# Designing a minibinder against UPF0102 protein DFR28_103282

This site on the Arenicella UPF0102 protein DFR28_103282 poses a mixed chemical problem. Nonpolar side chains and a strand's hydrogen-bonding backbone lie beside a helix and loops bearing both kinds of charge, and a binder has to cover the greasy surface without stranding polar groups. All structures and outcomes here are model predictions, and none comes from an experiment.

Target sequence: MIQIGTRAKGNRAEDLATNYLVKKRLVVVTRNYYCRVGEIDIVMRDKDYLVFVEVRHRKRGDYGGALESIDYFKQTKLRRAAEHYLVTTKTSDCPCRFDILCVNGNLSNPSFEWISNAF

Starting binder, 71 residues: MSKEEILRKIARKIANAENDEIEKLEVEKEENLEYDGESYSLIDFRVRINGKDQTRFITKRYYKKLEKEFQ

In silico complex, binder last:
């Protein structure tokens, strides 16, 4: 019980990322969407956009390299998972995008970097 | 209107930038998926507006709908 809103596995960085984006007026559609071809950390709406969010936690607060280099293999899996989501939920007639939200530092006092339209 | 003009109108709409000049536009089709007898593919619109690069994608179905709207 009691794990419905915060995941049984204690994904604290994802919770913090979700809260951050909700304060930026995005609306949660679903979290931890899994399929055979990949997974999506958070699916959100930003007005008319459907936004697929990848959460990255950088424990040491080192920002530069992770944001400049997005693994092509990971991008491919995210795109496949988004395709699967759109098909299985029969979602159409909206523009979509991928965002990255970096949660940096100690989770008790994190900083956030939001990269919209990451790829 | 020409195909290029239609694509530019679609790009402006999905980038929420209908009053902006598109400095660069690339349109790419991705892979197809089939579920329940329907074929799905994503169409990427890579645009440069006001010096900023953005990528948006839509389904083929939505693309066809917008294409008809602007013809």

The binder's third strand initially pairs with target C96 through F57, while D44 and K65 form salt bridges with target R79 and D93, respectively. Each step mutates the parent sequence, the best design so far, and is ranked against it. Residues belong to the binder unless marked as the target's.

## Step 1: I14F + Q54H + Y62D

I14F + Q54H + Y62D ranks far lower than the parent sequence. Beforehand, I14 in the first helix contacts target Y49 and P95, Q54 in the third strand grazes target N117, and Y62 in the second helix rests on target D93 and C94. The variant cannot be placed reliably. An aspartate beside target D93 could be repelled, but no mutation is isolated.

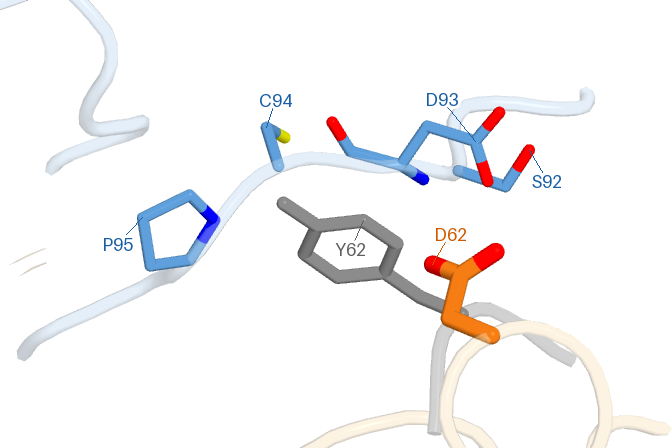
Y62D overlaid on the earlier pose, with the old side chain gray, the new one orange and target S92, D93, C94 and P95 blue. Dashes in these pictures mark polar contacts in a single prediction; the text follows the consensus of the predictions, so the two can differ.

## Step 2: E31K

E31K leaves the ranking about unchanged. Neither side chain at this loop position keeps hold of the target, which may be why charge reversal is tolerated. R56 loses its hydrogen bond to target Y49 at no evident cost.

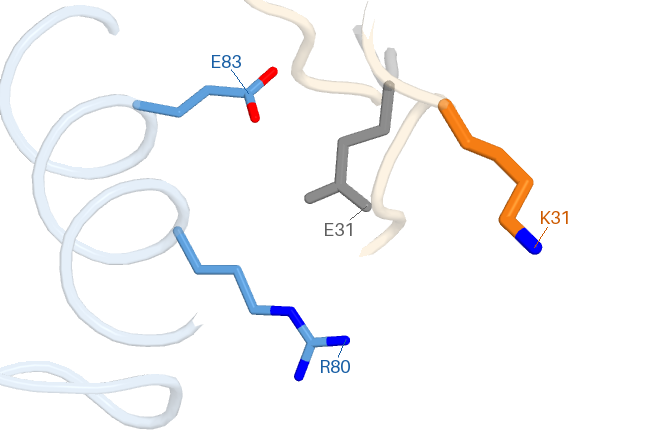
E31K with target R80 and E83.

## Step 3: F57Y

F57Y ranks far higher and becomes the parent sequence. This third-strand residue keeps its backbone pairing with target C96 and its packing against target C96 and F98. It trades target F52 and R97 for target F119, and hydrogen bonds to that residue's backbone. The added hydroxyl probably anchors the ring by finding a polar partner in largely nonpolar surroundings.

Elsewhere, Y40 gains packing against target L86 and K90, L42 gains a backbone hydrogen bond with target R79, and E30 no longer lies near the like charge of target E83. These shifts may also help.

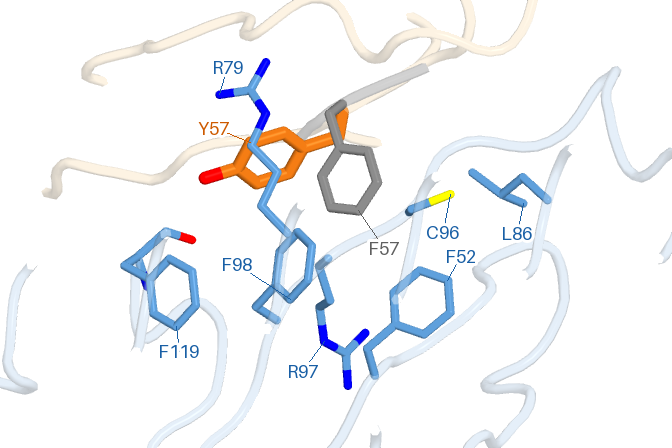
F57Y among target F52, C96, R97, F98 and F119.

## Step 4: I14R + Y57F + T59F

With I14R + Y57F + T59F, the design ranks far lower. Its placement is uncertain, so the new contacts are unknown. Y57F undoes the previous gain and is a likely contributor. Putting a charge where I14 meets target P95, or a ring where third-strand T59 skims target L86, T91 and S92, could add to the loss.

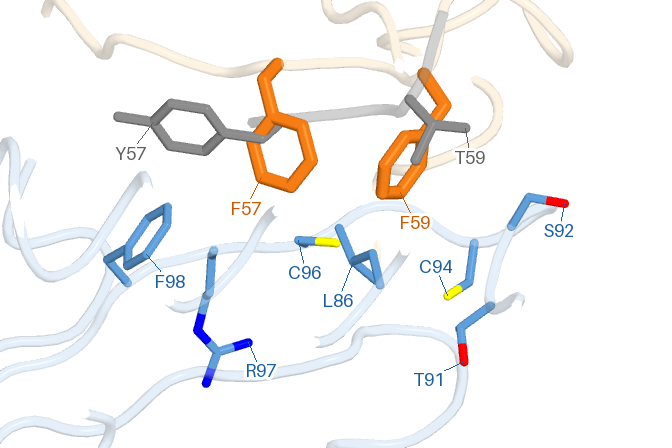
Y57F + T59F overlaid on the earlier pose, near target L86, T91, S92, C96 and F98.

## Step 5: G37N + R61E + Y62E

G37N + R61E + Y62E ranks much lower. In the parent sequence, loop residue G37 has no lasting contact, while second-helix R61 lies against target S92 and Y62 against target D93 and C94. No dependable pose emerges for the variant. The glutamates plausibly sacrifice packing and bring negative charge toward an already acidic loop.

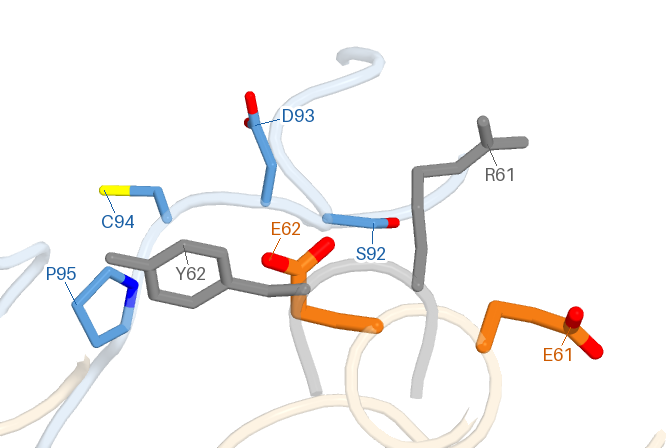
R61E + Y62E with target S92, D93, C94 and P95.

## Step 6: A15N + L42E + Y62G

The ranking falls sharply with A15N + L42E + Y62G. First-helix A15 only brushes target Y49, but second-strand L42 nestles among target R79, E83, L86 and F98. Glutamate there would probably bury a charge, and glycine at 62 removes the ring and tends to weaken helices. Without a trustworthy pose, both explanations remain tentative.

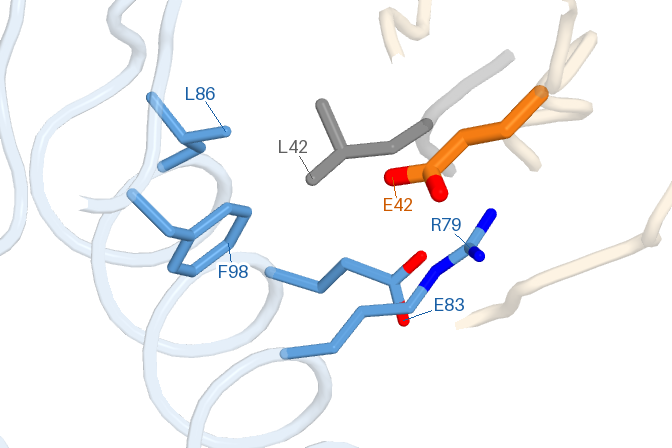
L42E overlaid on the earlier pose, among target R79, E83, L86 and F98.

## Step 7: I14V

I14V ranks level with the parent sequence and is not kept. Valine preserves both the backbone hydrogen bond with target Y49 and the packing against target P95, so isoleucine's extra carbon appears dispensable.

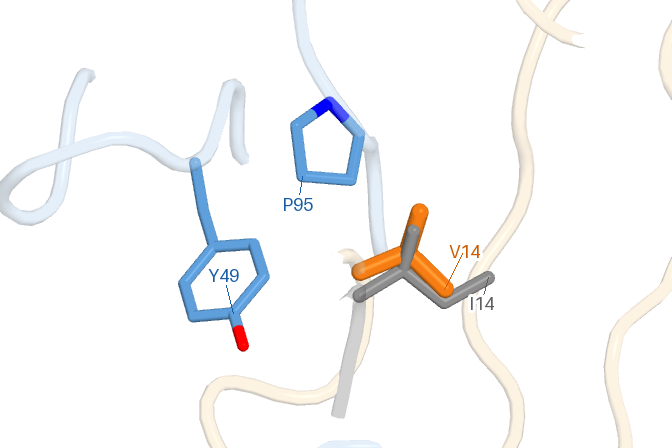
I14V beside target Y49 and P95.

## Step 8: K65L

K65L ranks lower. Lysine reaches from the second helix to form a salt bridge with target D93, whereas leucine finds no steady partner. Losing that charge pair is the likely cause.

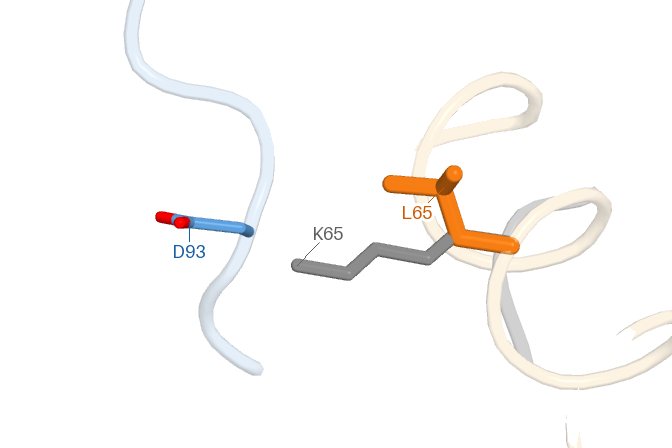
K65L with target D93.

## Step 9: I58L

I58L sends the design far lower. Both isomers sit against target P95 from the third strand, although R61 loses its contact with target S92. The contacts hardly explain so large a drop. Isoleucine's beta branching may better support the strand next to Y57.

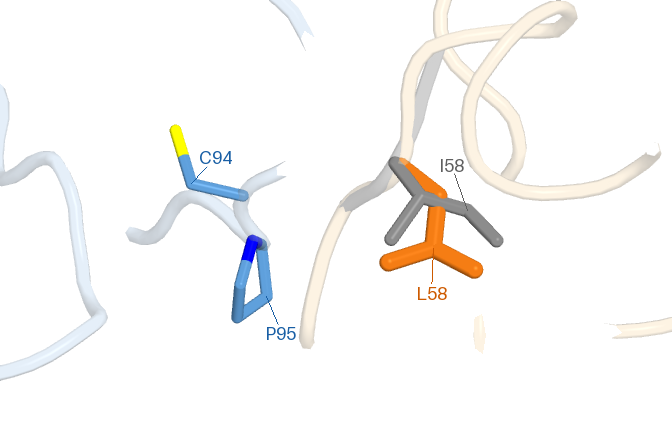
I58L beside target C94 and P95.

## Step 10: D44Y

D44Y ranks far below the parent sequence. The second-strand aspartate pairs with target R79, while tyrosine makes no stable contact. Y40 also leaves target L86 and K90, and L42 loses its backbone hydrogen bond with target R79. New contacts through E30, S41 and T55 do not compensate, suggesting that the salt bridge helps position this side of the binder.

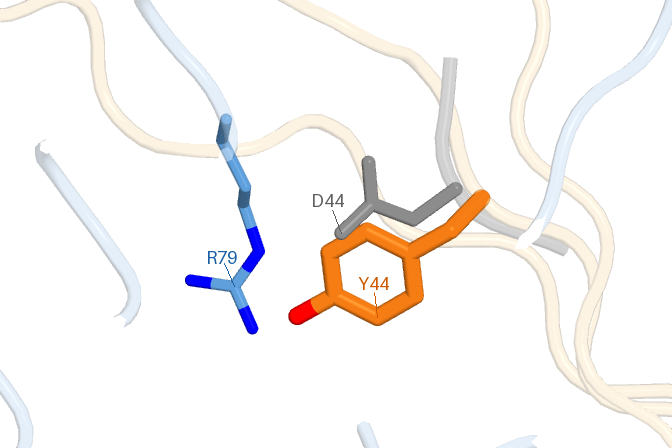
D44Y with target R79.

## Step 11: T59R

A much lower ranking follows T59R. Threonine only skims target L86, T91 and S92. Arginine presses onto target L86, which Y40 and L42 both lose, and Y40 shifts toward target E83 and H84. The long, charged side chain seems to displace better partners for that leucine.

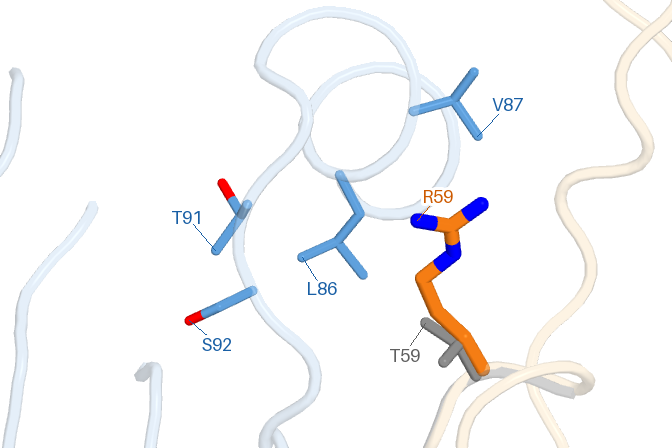
T59R near target L86, V87, T91 and S92.

## Step 12: N16L

N16L makes no clear difference to the ranking. This loop position exchanges a backbone hydrogen bond with target Y49 for packing against the same residue, apparently an even trade. The parent sequence keeps N16.

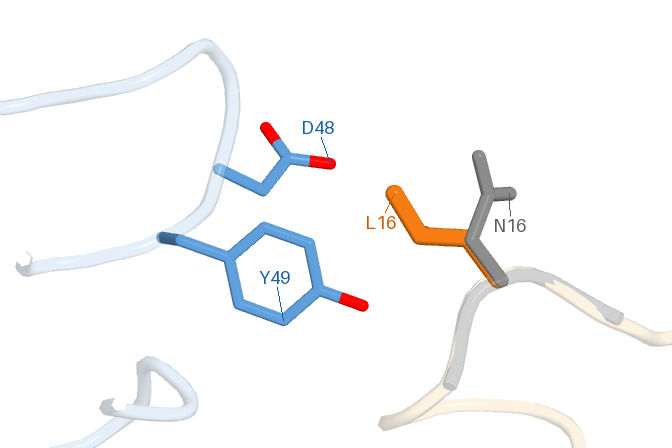
N16L beside target D48 and Y49.

## Step 13: E38S + R56Y + Y62W

E38S + R56Y + Y62W ranks higher, and all three mutations enter the parent sequence. Loop position 38 has no steady contact before or after. In the third strand, Y56 still lies against target Y49 but lacks arginine's hydrogen bonds to target Y49 and N117. W62 covers target D93 and C94 and extends to target P95, which I14 releases. T55 gains a backbone hydrogen bond with target N117 and packing against target F119.

Tryptophan's broader ring may suit the target loop better, but the credit cannot be assigned to any one mutation.

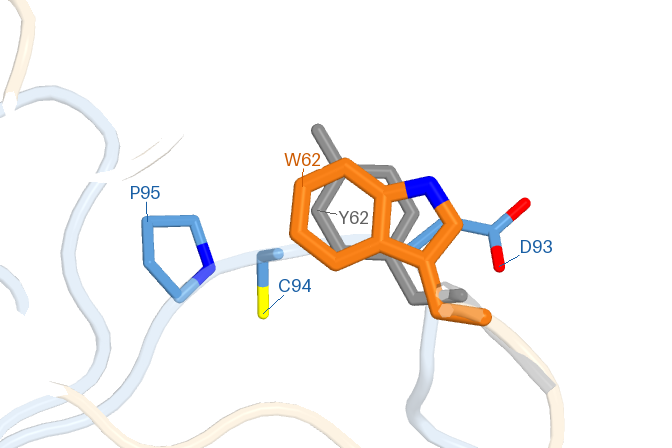
Y62W against target D93, C94 and P95.

## Step 14: A15F + S41K + Q54K

A15F + S41K + Q54K ranks lower. Before and after, position 15 only grazes target Y49, loop position 41 target E83, and position 54 target N117. Y56 adds contact with target R97, but nothing in these contacts accounts for the decline.

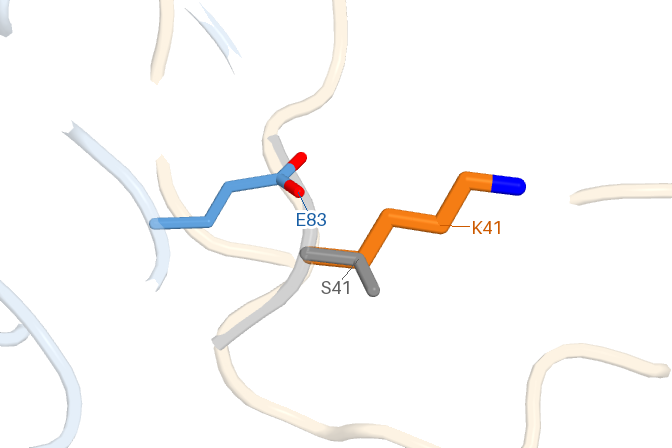
S41K near target E83.

## Step 15: Q54K

Alone, Q54K ranks about the same and is not carried forward. Lysine lies more fully against target N117 than glutamine does, and E30 gains a salt bridge with target R79, without net benefit. This points to A15F or S41K as the likelier cause in step 14.

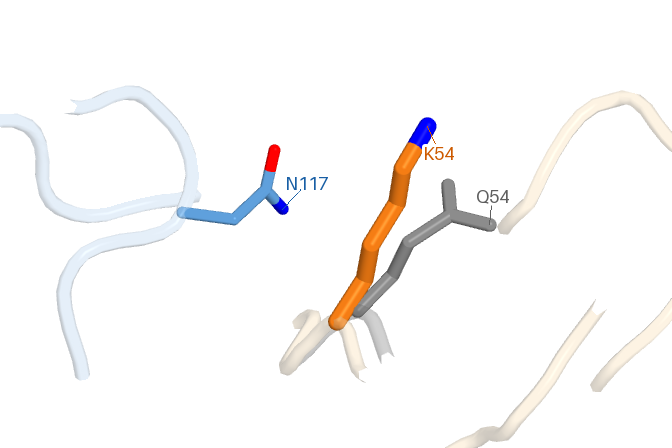
Q54K beside target N117.

## Step 16: A15F + K29L + Q54K

With A15F + K29L + Q54K, the design ranks far lower. Positions 15 and 54 remain marginal contacts, and loop position 29 has no steady partner either way. Y40, however, moves off target L86, K90 and T91 and onto target E83. An indirect disturbance of that packing may be responsible, though A15F and K29L cannot be told apart.

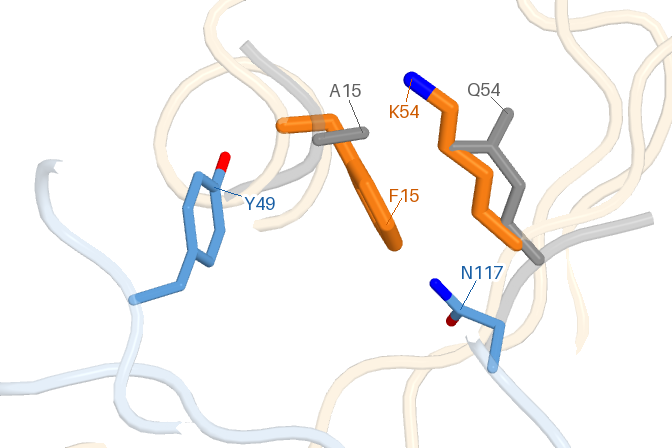
A15F + Q54K with target Y49 and N117.

## Step 17: S41K

S41K by itself ranks much lower. Like serine, the lysine scarcely reaches target E83 and forms no salt bridge. Neighbouring Y40 loses contact with target T91, a modest change that leaves the size of the drop unexplained.

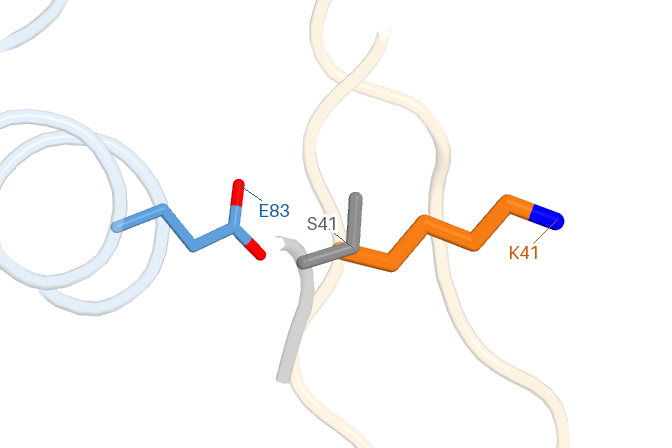
S41K with target E83.

## Step 18: I14V + S41K + Q54K

I14V + S41K + Q54K ranks on a par with the parent sequence, which is retained. V14 keeps the backbone hydrogen bond with target Y49, and K54 settles against target N117. Here K41 does form a salt bridge with target E83, despite approaching positively charged target R80. That pairing may offset the cost of S41K alone, so the mutation's effect appears to depend on context.

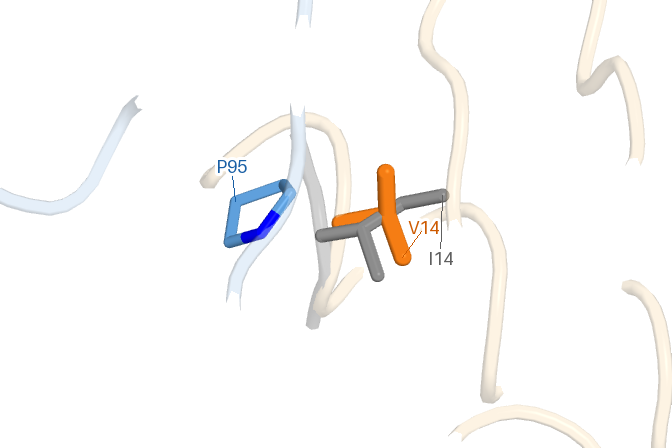
I14V near target P95.

## The resulting design

The best design overall comes from step 13. It carries E38S + R56Y + F57Y + Y62W, ranks far higher than the start and has a confidently predicted interface.

Final sequence: MSKEEILRKIARKIANAENDEIEKLEVEKEENLEYDGSSYSLIDFRVRINGKDQTYYITKRWYKKLEKEFQ

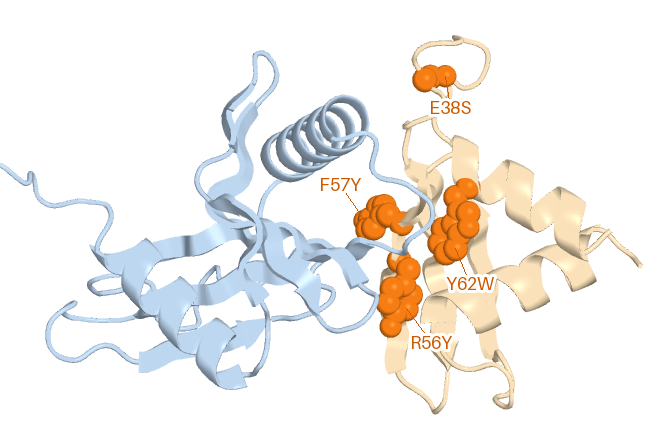
The whole final complex, with the target pale blue, the binder pale orange and side chains that differ from the start as orange spheres.

## What this target wants from a binder

The predictions favor a strand paired with target C96, carrying tyrosine at 57 to pack against target F98 and F119 and hydrogen bond to the latter's backbone. Around it, they favor isoleucine at 58 over target P95 and a small residue such as threonine at 59, leaving target L86 to Y40 and nonpolar L42. A broad aromatic at 62 appears to suit target D93, C94 and P95, although W62 is only tested together with S38 and Y56. On the flanks, the preferred charges are an acid at 44 for target R79 and a base at 65 for target D93.

The predictions argue against breaking either salt bridge, and against leucine at 58 or bulk at 59. Acids at 42, 61 or 62, glycine at 62 and phenylalanine at 15 are suspect, but appear only in combinations. Lysine at 41 is neutral at best.